Interviewer: The target is an HTH_XRE domain-containing protein from unclassified Candidatus Arthromitus. HTH_XRE domains are a helix-turn-helix family best known for binding DNA.
Target sequence: MYDYDKLIDLVVEKRKEKGWYQYDLANAVYMNARIISRIESKRNVVKLDTFLLMLEALDCEIEIRPKKKF
Starting design, a 75-residue minibinder: DSIIITRVADGEYDLEINLDVNGRRQVFRYKATAEDGSLKFRSSDGQDASLWFDGDELVLRVNDDLFPFDIKERN

Backbone model:
Amino acid sequence: MYDYDKLIDLVVEKRKEKGWYQYDLANAVYMNARIISRIESKRNVVKLDTFLLMLEALDCEIEIRPKKKF
Amino acid sequence: DSIIITRVADGEYDLEINLDVNGRRQVFRYKATAEDGSLKFRSSDGQDASLWFDGDELVLRVNDDLFPFDIKERN
């Protein structure tokens, strides 16, 4: 199970595994590299549609599950 | 229970929502559009629904009901 911070760390890990700089990911999702940097440093909370574009560019798939209560 | 999200075009997503209701698996499939950083779709009974990050939490809204979710990487 991943909380939001771990999801962002996963994006950073997958980008680095692909050999991409932040500007490479930014180009792939048609965003400014500064925005990618702020998302990865957790200064900005990413919007869901942007997050999904980043995952697709990195060939990542995720599964979403309801939170367990207790 | 899970939600699987697949992008099928710019701003268009397929949602597959799997629920375990009384020991029976029910699968609902919707087509969602991206609006203002949210995925929006219409539920089976015609109610408006949205999925988005509310702060650091993934939240599904169906009408006035909110359902928080966790995310797991698919292997």
How does this design sit on the target?

Designer: The model gives no dependable placement, so no starting contact can be trusted. The binder itself is built from strands joined by loops. The structures are computed, and so are the outcomes: each is a modelled shift in binding, not one observed in an experiment. Each candidate is compared with the running best.

Interviewer: The first candidate changes I4, in the binder's strand 1, to tyrosine. How does I4Y do?

Designer: I4Y is computed to be neutral, so the running best stays as it is. The side chain becomes larger and aromatic and gains a hydroxyl, but neither version has a reliable placement. The contacts can't say why nothing shifts.

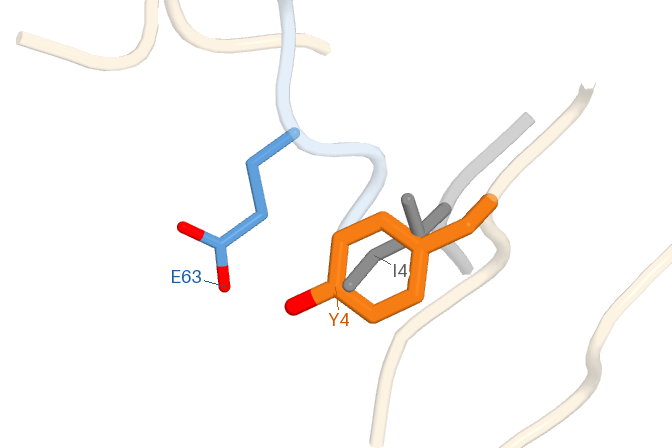
I4Y on the binder, with the old side chain in gray, the new one in orange and the target's E63 in blue. Here and below, any dashes link polar atoms that lie close in one sampled model; the description keeps to bonds found in a majority of the models.

Interviewer: Next is R7Q, also in strand 1. What happens when that positive charge goes?

Designer: The change is computed to be unfavorable, and R7 stays. Glutamine is still polar but carries no charge. A lost charge attraction is one possible reason, though without a trustworthy pose it remains a guess.

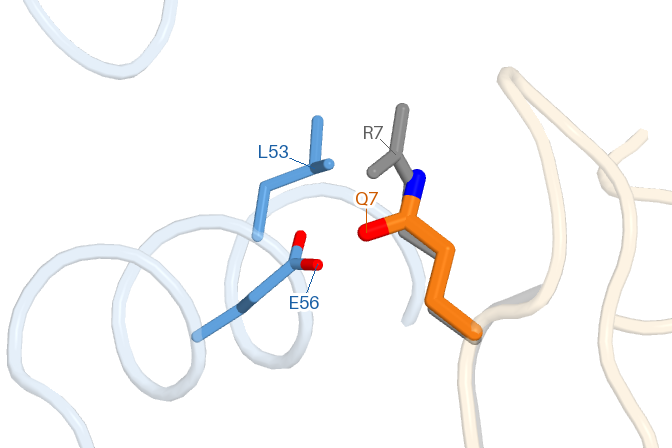
R7Q on the binder, drawn with the target's L53 and E56.

Interviewer: And F53R, in strand 5?

Designer: Unfavorable, by the computation, so F53 is kept. A greasy aromatic ring gives way to a long, charged chain. That would suit a nonpolar surface poorly, but no dependable contact shows what F53 faces at this stage.

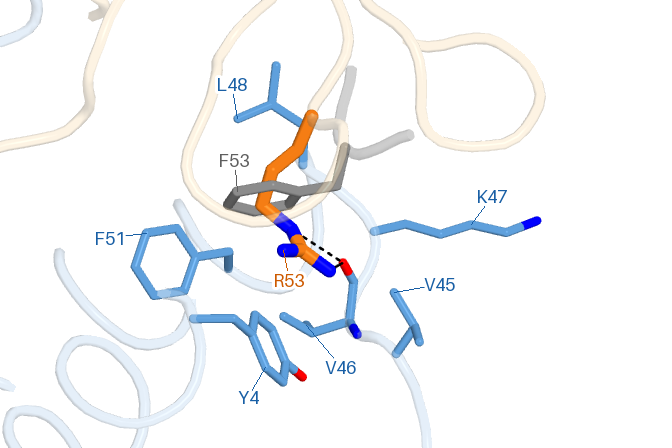
F53R on the binder, drawn with the target's Y4, V45, V46, K47, L48 and F51.

Interviewer: G37 sits in a loop and has no side chain to speak of. What does G37V do?

Designer: It is computed to be unfavorable, and the glycine stays. Valine adds bulk and restricts the backbone, either of which could disturb a loop. The pose is too uncertain to tell whether that is the cause.

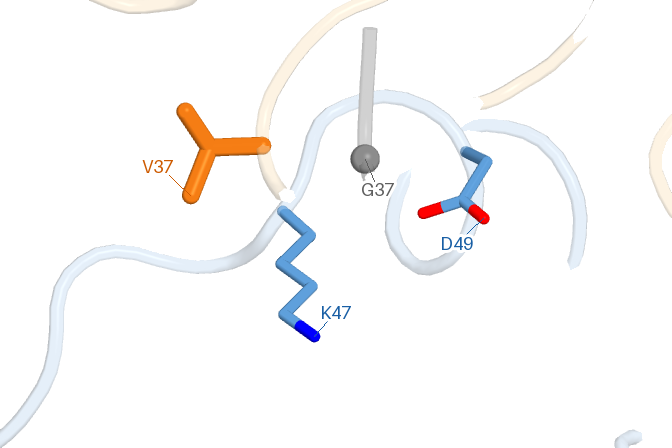
G37V on the binder, drawn with the target's K47 and D49.

Interviewer: Now K72F, in strand 7, near the end of the chain.

Designer: This one is computed to be favorable by a large margin, and F72 is carried forward. A contact map can now be read. F72 lies against the target's M1 and R65, and its backbone pairs with that of the target's E63. Lysine's positive charge would sit awkwardly near R65, whereas an aromatic ring can rest against both neighbors; that is the likely reason.

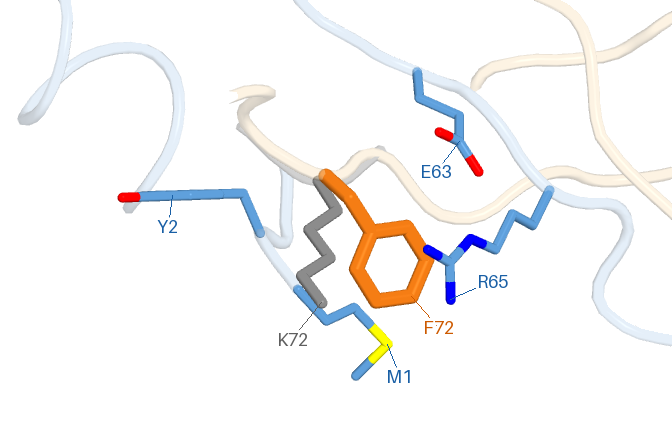
K72F on the binder, drawn with the target's M1, Y2, E63 and R65.

Interviewer: With F72 in place, I4Y comes up again. Does the new background alter the answer?

Designer: No, it is again computed to be neutral, and I4 remains. I4 only grazes the target's I62 and E63, while Y4 rests more firmly on E63. Elsewhere, the binder's D1 and I5 gain contacts with the target's K69 and L52, and the binder's R74 loses its contact with E63. These gains and losses may simply offset one another.

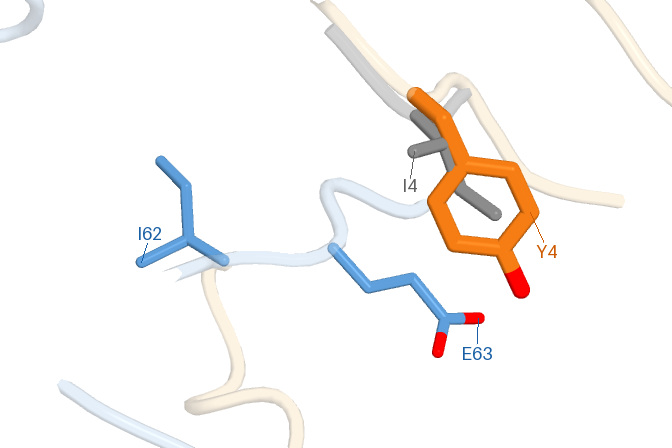
I4Y on the binder with F72 present, drawn with the target's I62 and E63.

Interviewer: D70R reverses a charge in strand 7. How does it fare?

Designer: It is computed to be strongly unfavorable, so D70 is retained. D70 forms a salt bridge with the target's K67, touches M1 and pairs backbone to backbone with R65. With arginine there, the dependable placement disappears. Putting a positive charge beside K67 and R65 probably causes repulsion.

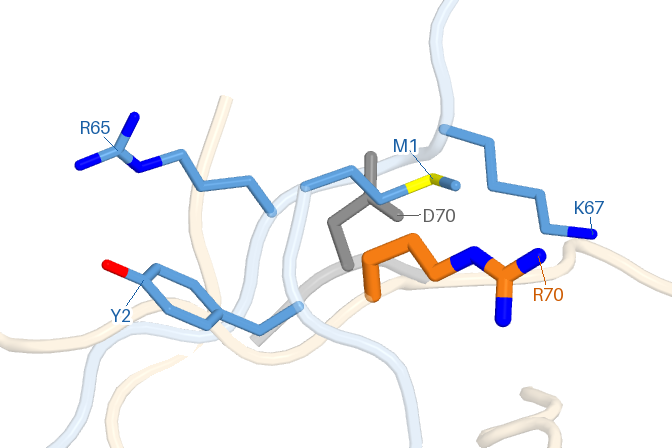
D70R on the binder, drawn with the target's M1, Y2, R65 and K67.

Interviewer: F69Y looks gentler, since it only adds a hydroxyl to the ring.

Designer: Even so, the computed effect is unfavorable, and large. F69 stays. It touches the target's I64, R65, P66 and F70; Y69 keeps the first three but loses F70. The binder's L19, L60 and F67 lose F70 as well. The added polar group may be unwelcome in this largely nonpolar patch.

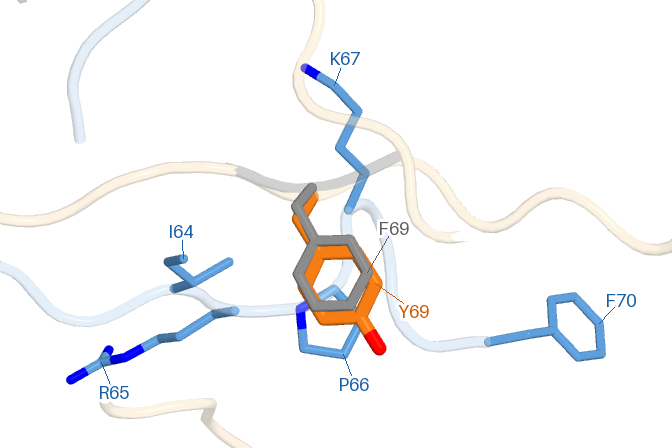
F69Y on the binder, drawn with the target's I64, R65, P66, K67 and F70.

Interviewer: Back to position 72, with F72I. Isoleucine is greasy too, so is that enough?

Designer: Apparently not: F72I is computed to be unfavorable by a wide margin, and the phenylalanine stays. I72 keeps the backbone pairing with the target's E63 and the contact with R65, but no longer reaches M1. Several neighboring contacts rearrange too. A smaller side chain without a ring probably covers this spot less well.

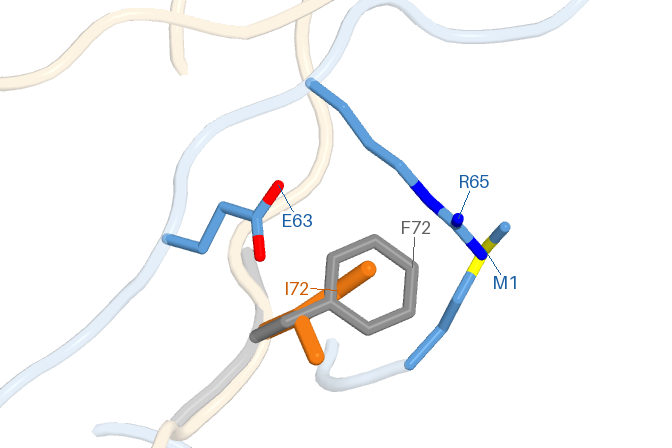
F72I on the binder, drawn with the target's M1, E63 and R65.

Interviewer: What about D1E, at the binder's first residue?

Designer: It is computed to be unfavorable, so D1 is kept. Both residues are negative and both touch the target's P66; glutamate is just one carbon longer. The binder's I5 even gains a contact with L52. The contacts don't explain the loss.

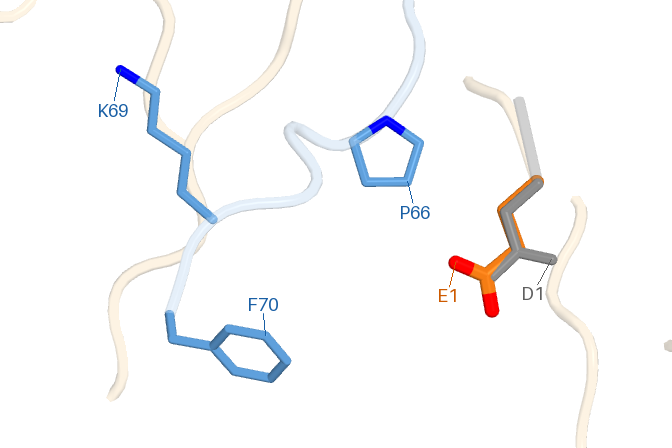
D1E on the binder, drawn with the target's P66, K69 and F70.

Interviewer: Position 69 returns with methionine, F69M.

Designer: F69M is computed to be favorable, and M69 joins F72 in the running best. M69 still touches the target's I64, R65 and P66, though not F70. Tyrosine gives up that same F70 contact, so its loss alone can't decide the outcome here. A flexible, nonpolar chain seems to suit the patch.

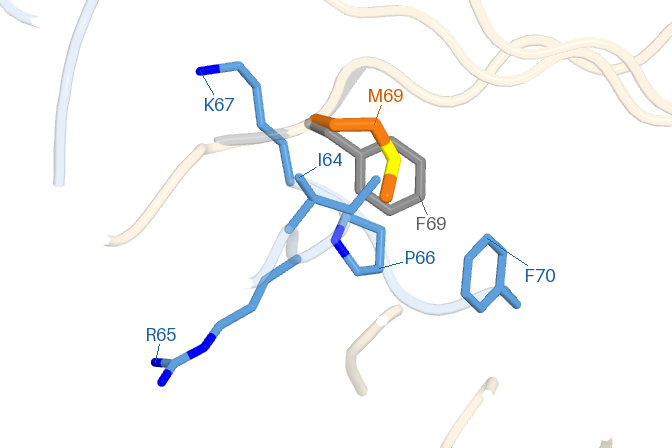
F69M on the binder, drawn with the target's I64, R65, P66, K67 and F70.

Interviewer: Does D1E behave differently now that M69 is there?

Designer: It does: the change is now computed to be neutral, though that still leaves D1 in place. D1 touches the target's P66 and F70. E1 keeps P66, adds K69, and its side chain hydrogen-bonds to the backbone of F70. Meanwhile, the hydrogen bond from the backbone of the binder's D20 to K69 is lost, which may cancel the gain.

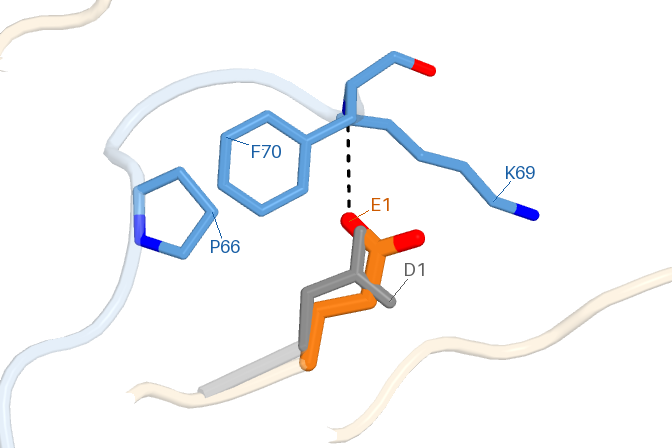
D1E on the binder with M69 present, drawn with the target's P66, K69 and F70.

Interviewer: One more at position 72: F72P.

Designer: Strongly unfavorable, according to the computation, so F72 stays. P72 only brushes the target's E63, I64 and R65, and the backbone pairing with E63 is gone. The binder's D70 and I71 also lose contacts nearby. Proline has no backbone N-H to offer, which makes it a likely misfit in a paired strand.

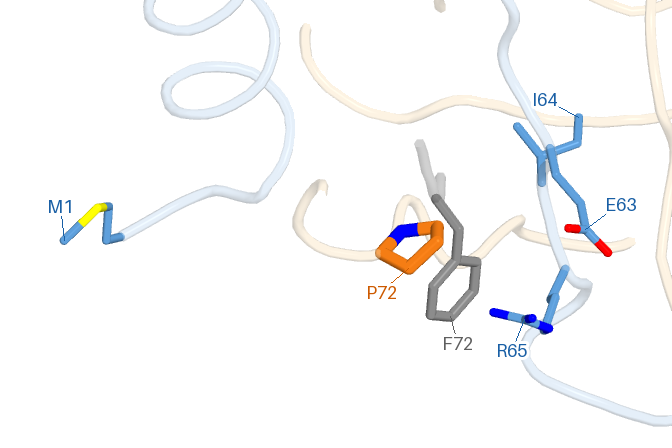
F72P on the binder, drawn with the target's M1, E63, I64 and R65.

Interviewer: Then D70L, which removes the charge at 70 instead of reversing it.

Designer: That is computed to be neutral, and D70 remains. L70 gives up the salt bridge with the target's K67 but keeps its contacts with M1 and K67 and the backbone pairing with R65. The binder's E57 picks up a salt bridge with K67, which may compensate. Taken with D70R, this suggests that avoiding a positive charge matters more than having a negative one.

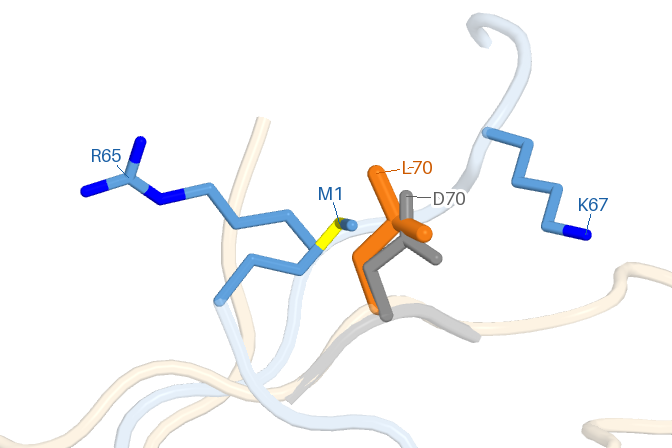
D70L on the binder, drawn with the target's M1, R65 and K67.

Interviewer: D56K moves to a loop and swaps negative for positive.

Designer: The swap is computed to be favorable, and K56 is carried forward with F72 and M69. Both residues touch the target's Y4, but K56 also forms a salt bridge with the target's D5. Relieving a clash of like charges near D5 is a reasonable explanation.

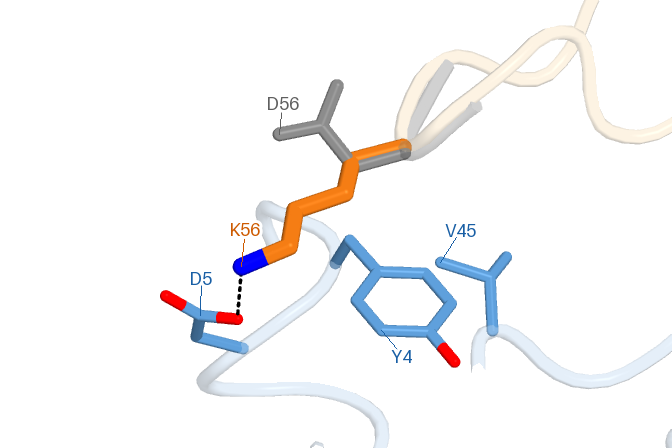
D56K on the binder, drawn with the target's Y4, D5 and V45.

Interviewer: D36W puts a large aromatic ring in another loop. Does it find anything to hold?

Designer: Nothing lasting, and it is computed to be unfavorable, so D36 stays. The aspartate makes only a marginal contact with the target's K47, and the tryptophan makes no steady one. So little contact on either side leaves the size of the penalty unexplained.

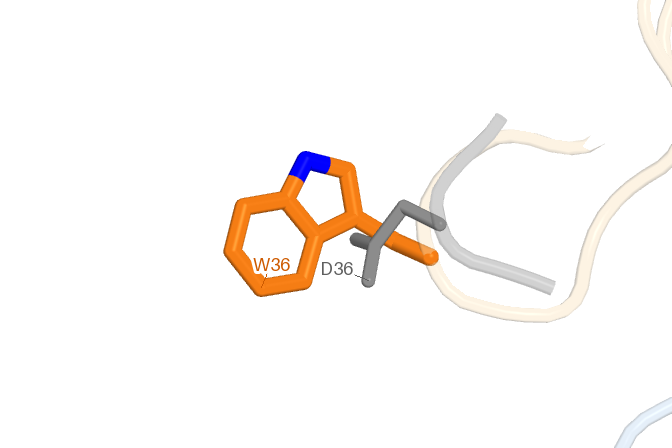
D36W on the binder, with no target residue close enough to be drawn.

Interviewer: L51M, in strand 5, trades one nonpolar side chain for another.

Designer: The trade is computed to be neutral, and L51 is kept. L51 touches the target's L48 and I64, while M51 holds only L48. The binder's I5 gains I64 as I3 and I71 lose it, and M69 swaps R65 for F70. Similar greasy character may be why the balance holds.

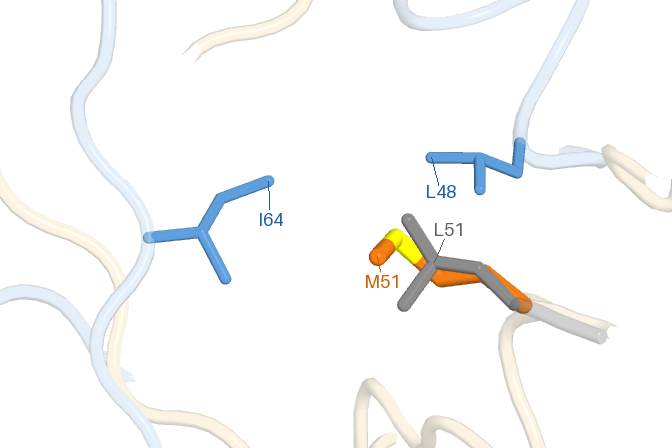
L51M on the binder, drawn with the target's L48 and I64.

Interviewer: Is the new lysine at 56 really needed? Consider K56L.

Designer: Perhaps not, since K56L is computed to be neutral. K56 stays in the running best. L56 loses the salt bridge with the target's D5 but keeps Y4 and adds V45. Nonpolar contact seems able to stand in for the charge pair.

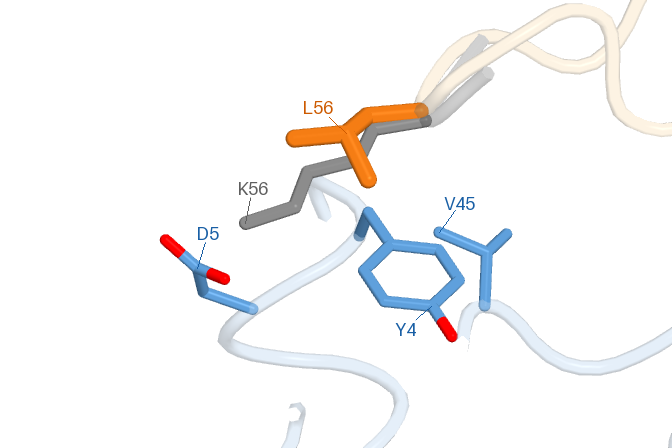
K56L on the binder, drawn with the target's Y4, D5 and V45.

Interviewer: And L39Y, in strand 4?

Designer: L39Y is computed to be unfavorable, with a large effect, so L39 stays. Y39 keeps the target's L48 and L52 and even adds D49. Yet the binder's R7 loses L53, Y13 loses L52, and D20 loses its backbone hydrogen bond to K69. A bulkier side chain with a polar tip probably disturbs a close nonpolar fit.

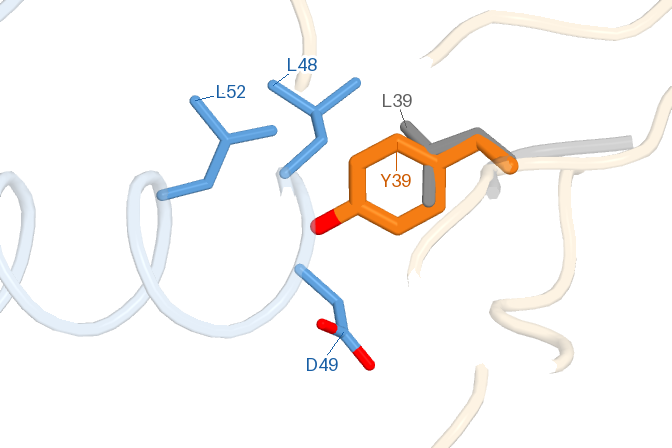
L39Y on the binder, drawn with the target's L48, D49 and L52.

Interviewer: Which design stands at the end?

Designer: The one carrying K72F, F69M and D56K. It is computed to be far more favorable than the start, and its predicted placement is now confident.
Final design: DSIIITRVADGEYDLEINLDVNGRRQVFRYKATAEDGSLKFRSSDGQDASLWFDGKELVLRVNDDLFPMDIFERN

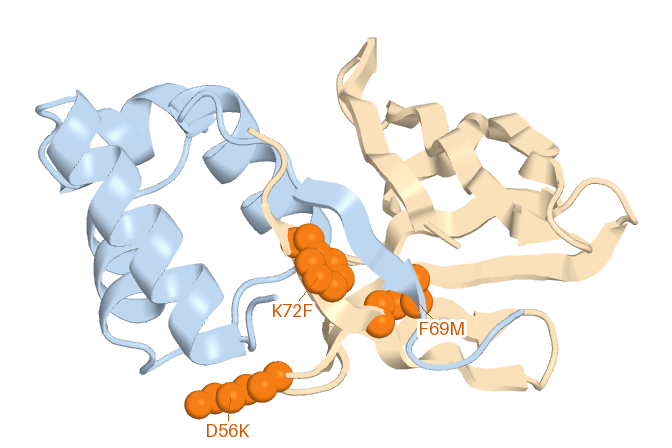
The whole final complex, with the target in pale blue, the binder in pale orange and the changed side chains as orange spheres.

Interviewer: So what does this target want from a binder?

Designer: The predictions favor a binder whose strand 7 pairs with the target's strand from I62 to P66. Position 72 needs a phenylalanine over M1 and R65; lysine, isoleucine and proline all do worse. Position 69 favors flexible, nonpolar methionine, and tyrosine is the one to avoid. Position 70 accepts aspartate or leucine but not arginine, given K67 and R65 nearby.

The second area is the target's helical face around L48 and L52, with Y4 close by. L39 should stay leucine, while 51 tolerates leucine or methionine. At 56, lysine or leucine is preferred to aspartate beside D5. In the final model, F53 sits among Y4, V46, L48 and F51, R7 pairs with E56, and G37 bonds through its backbone to L48. That fits the losses from F53R, R7Q and G37V, but those were judged without a reliable pose, so the lesson is tentative.

Position 4 is indifferent to tyrosine, and D1E depends on its background. In short, the predictions favor nonpolar side chains over the greasy patches, no added positive charge near K67 and R65, and no proline in the pairing strand.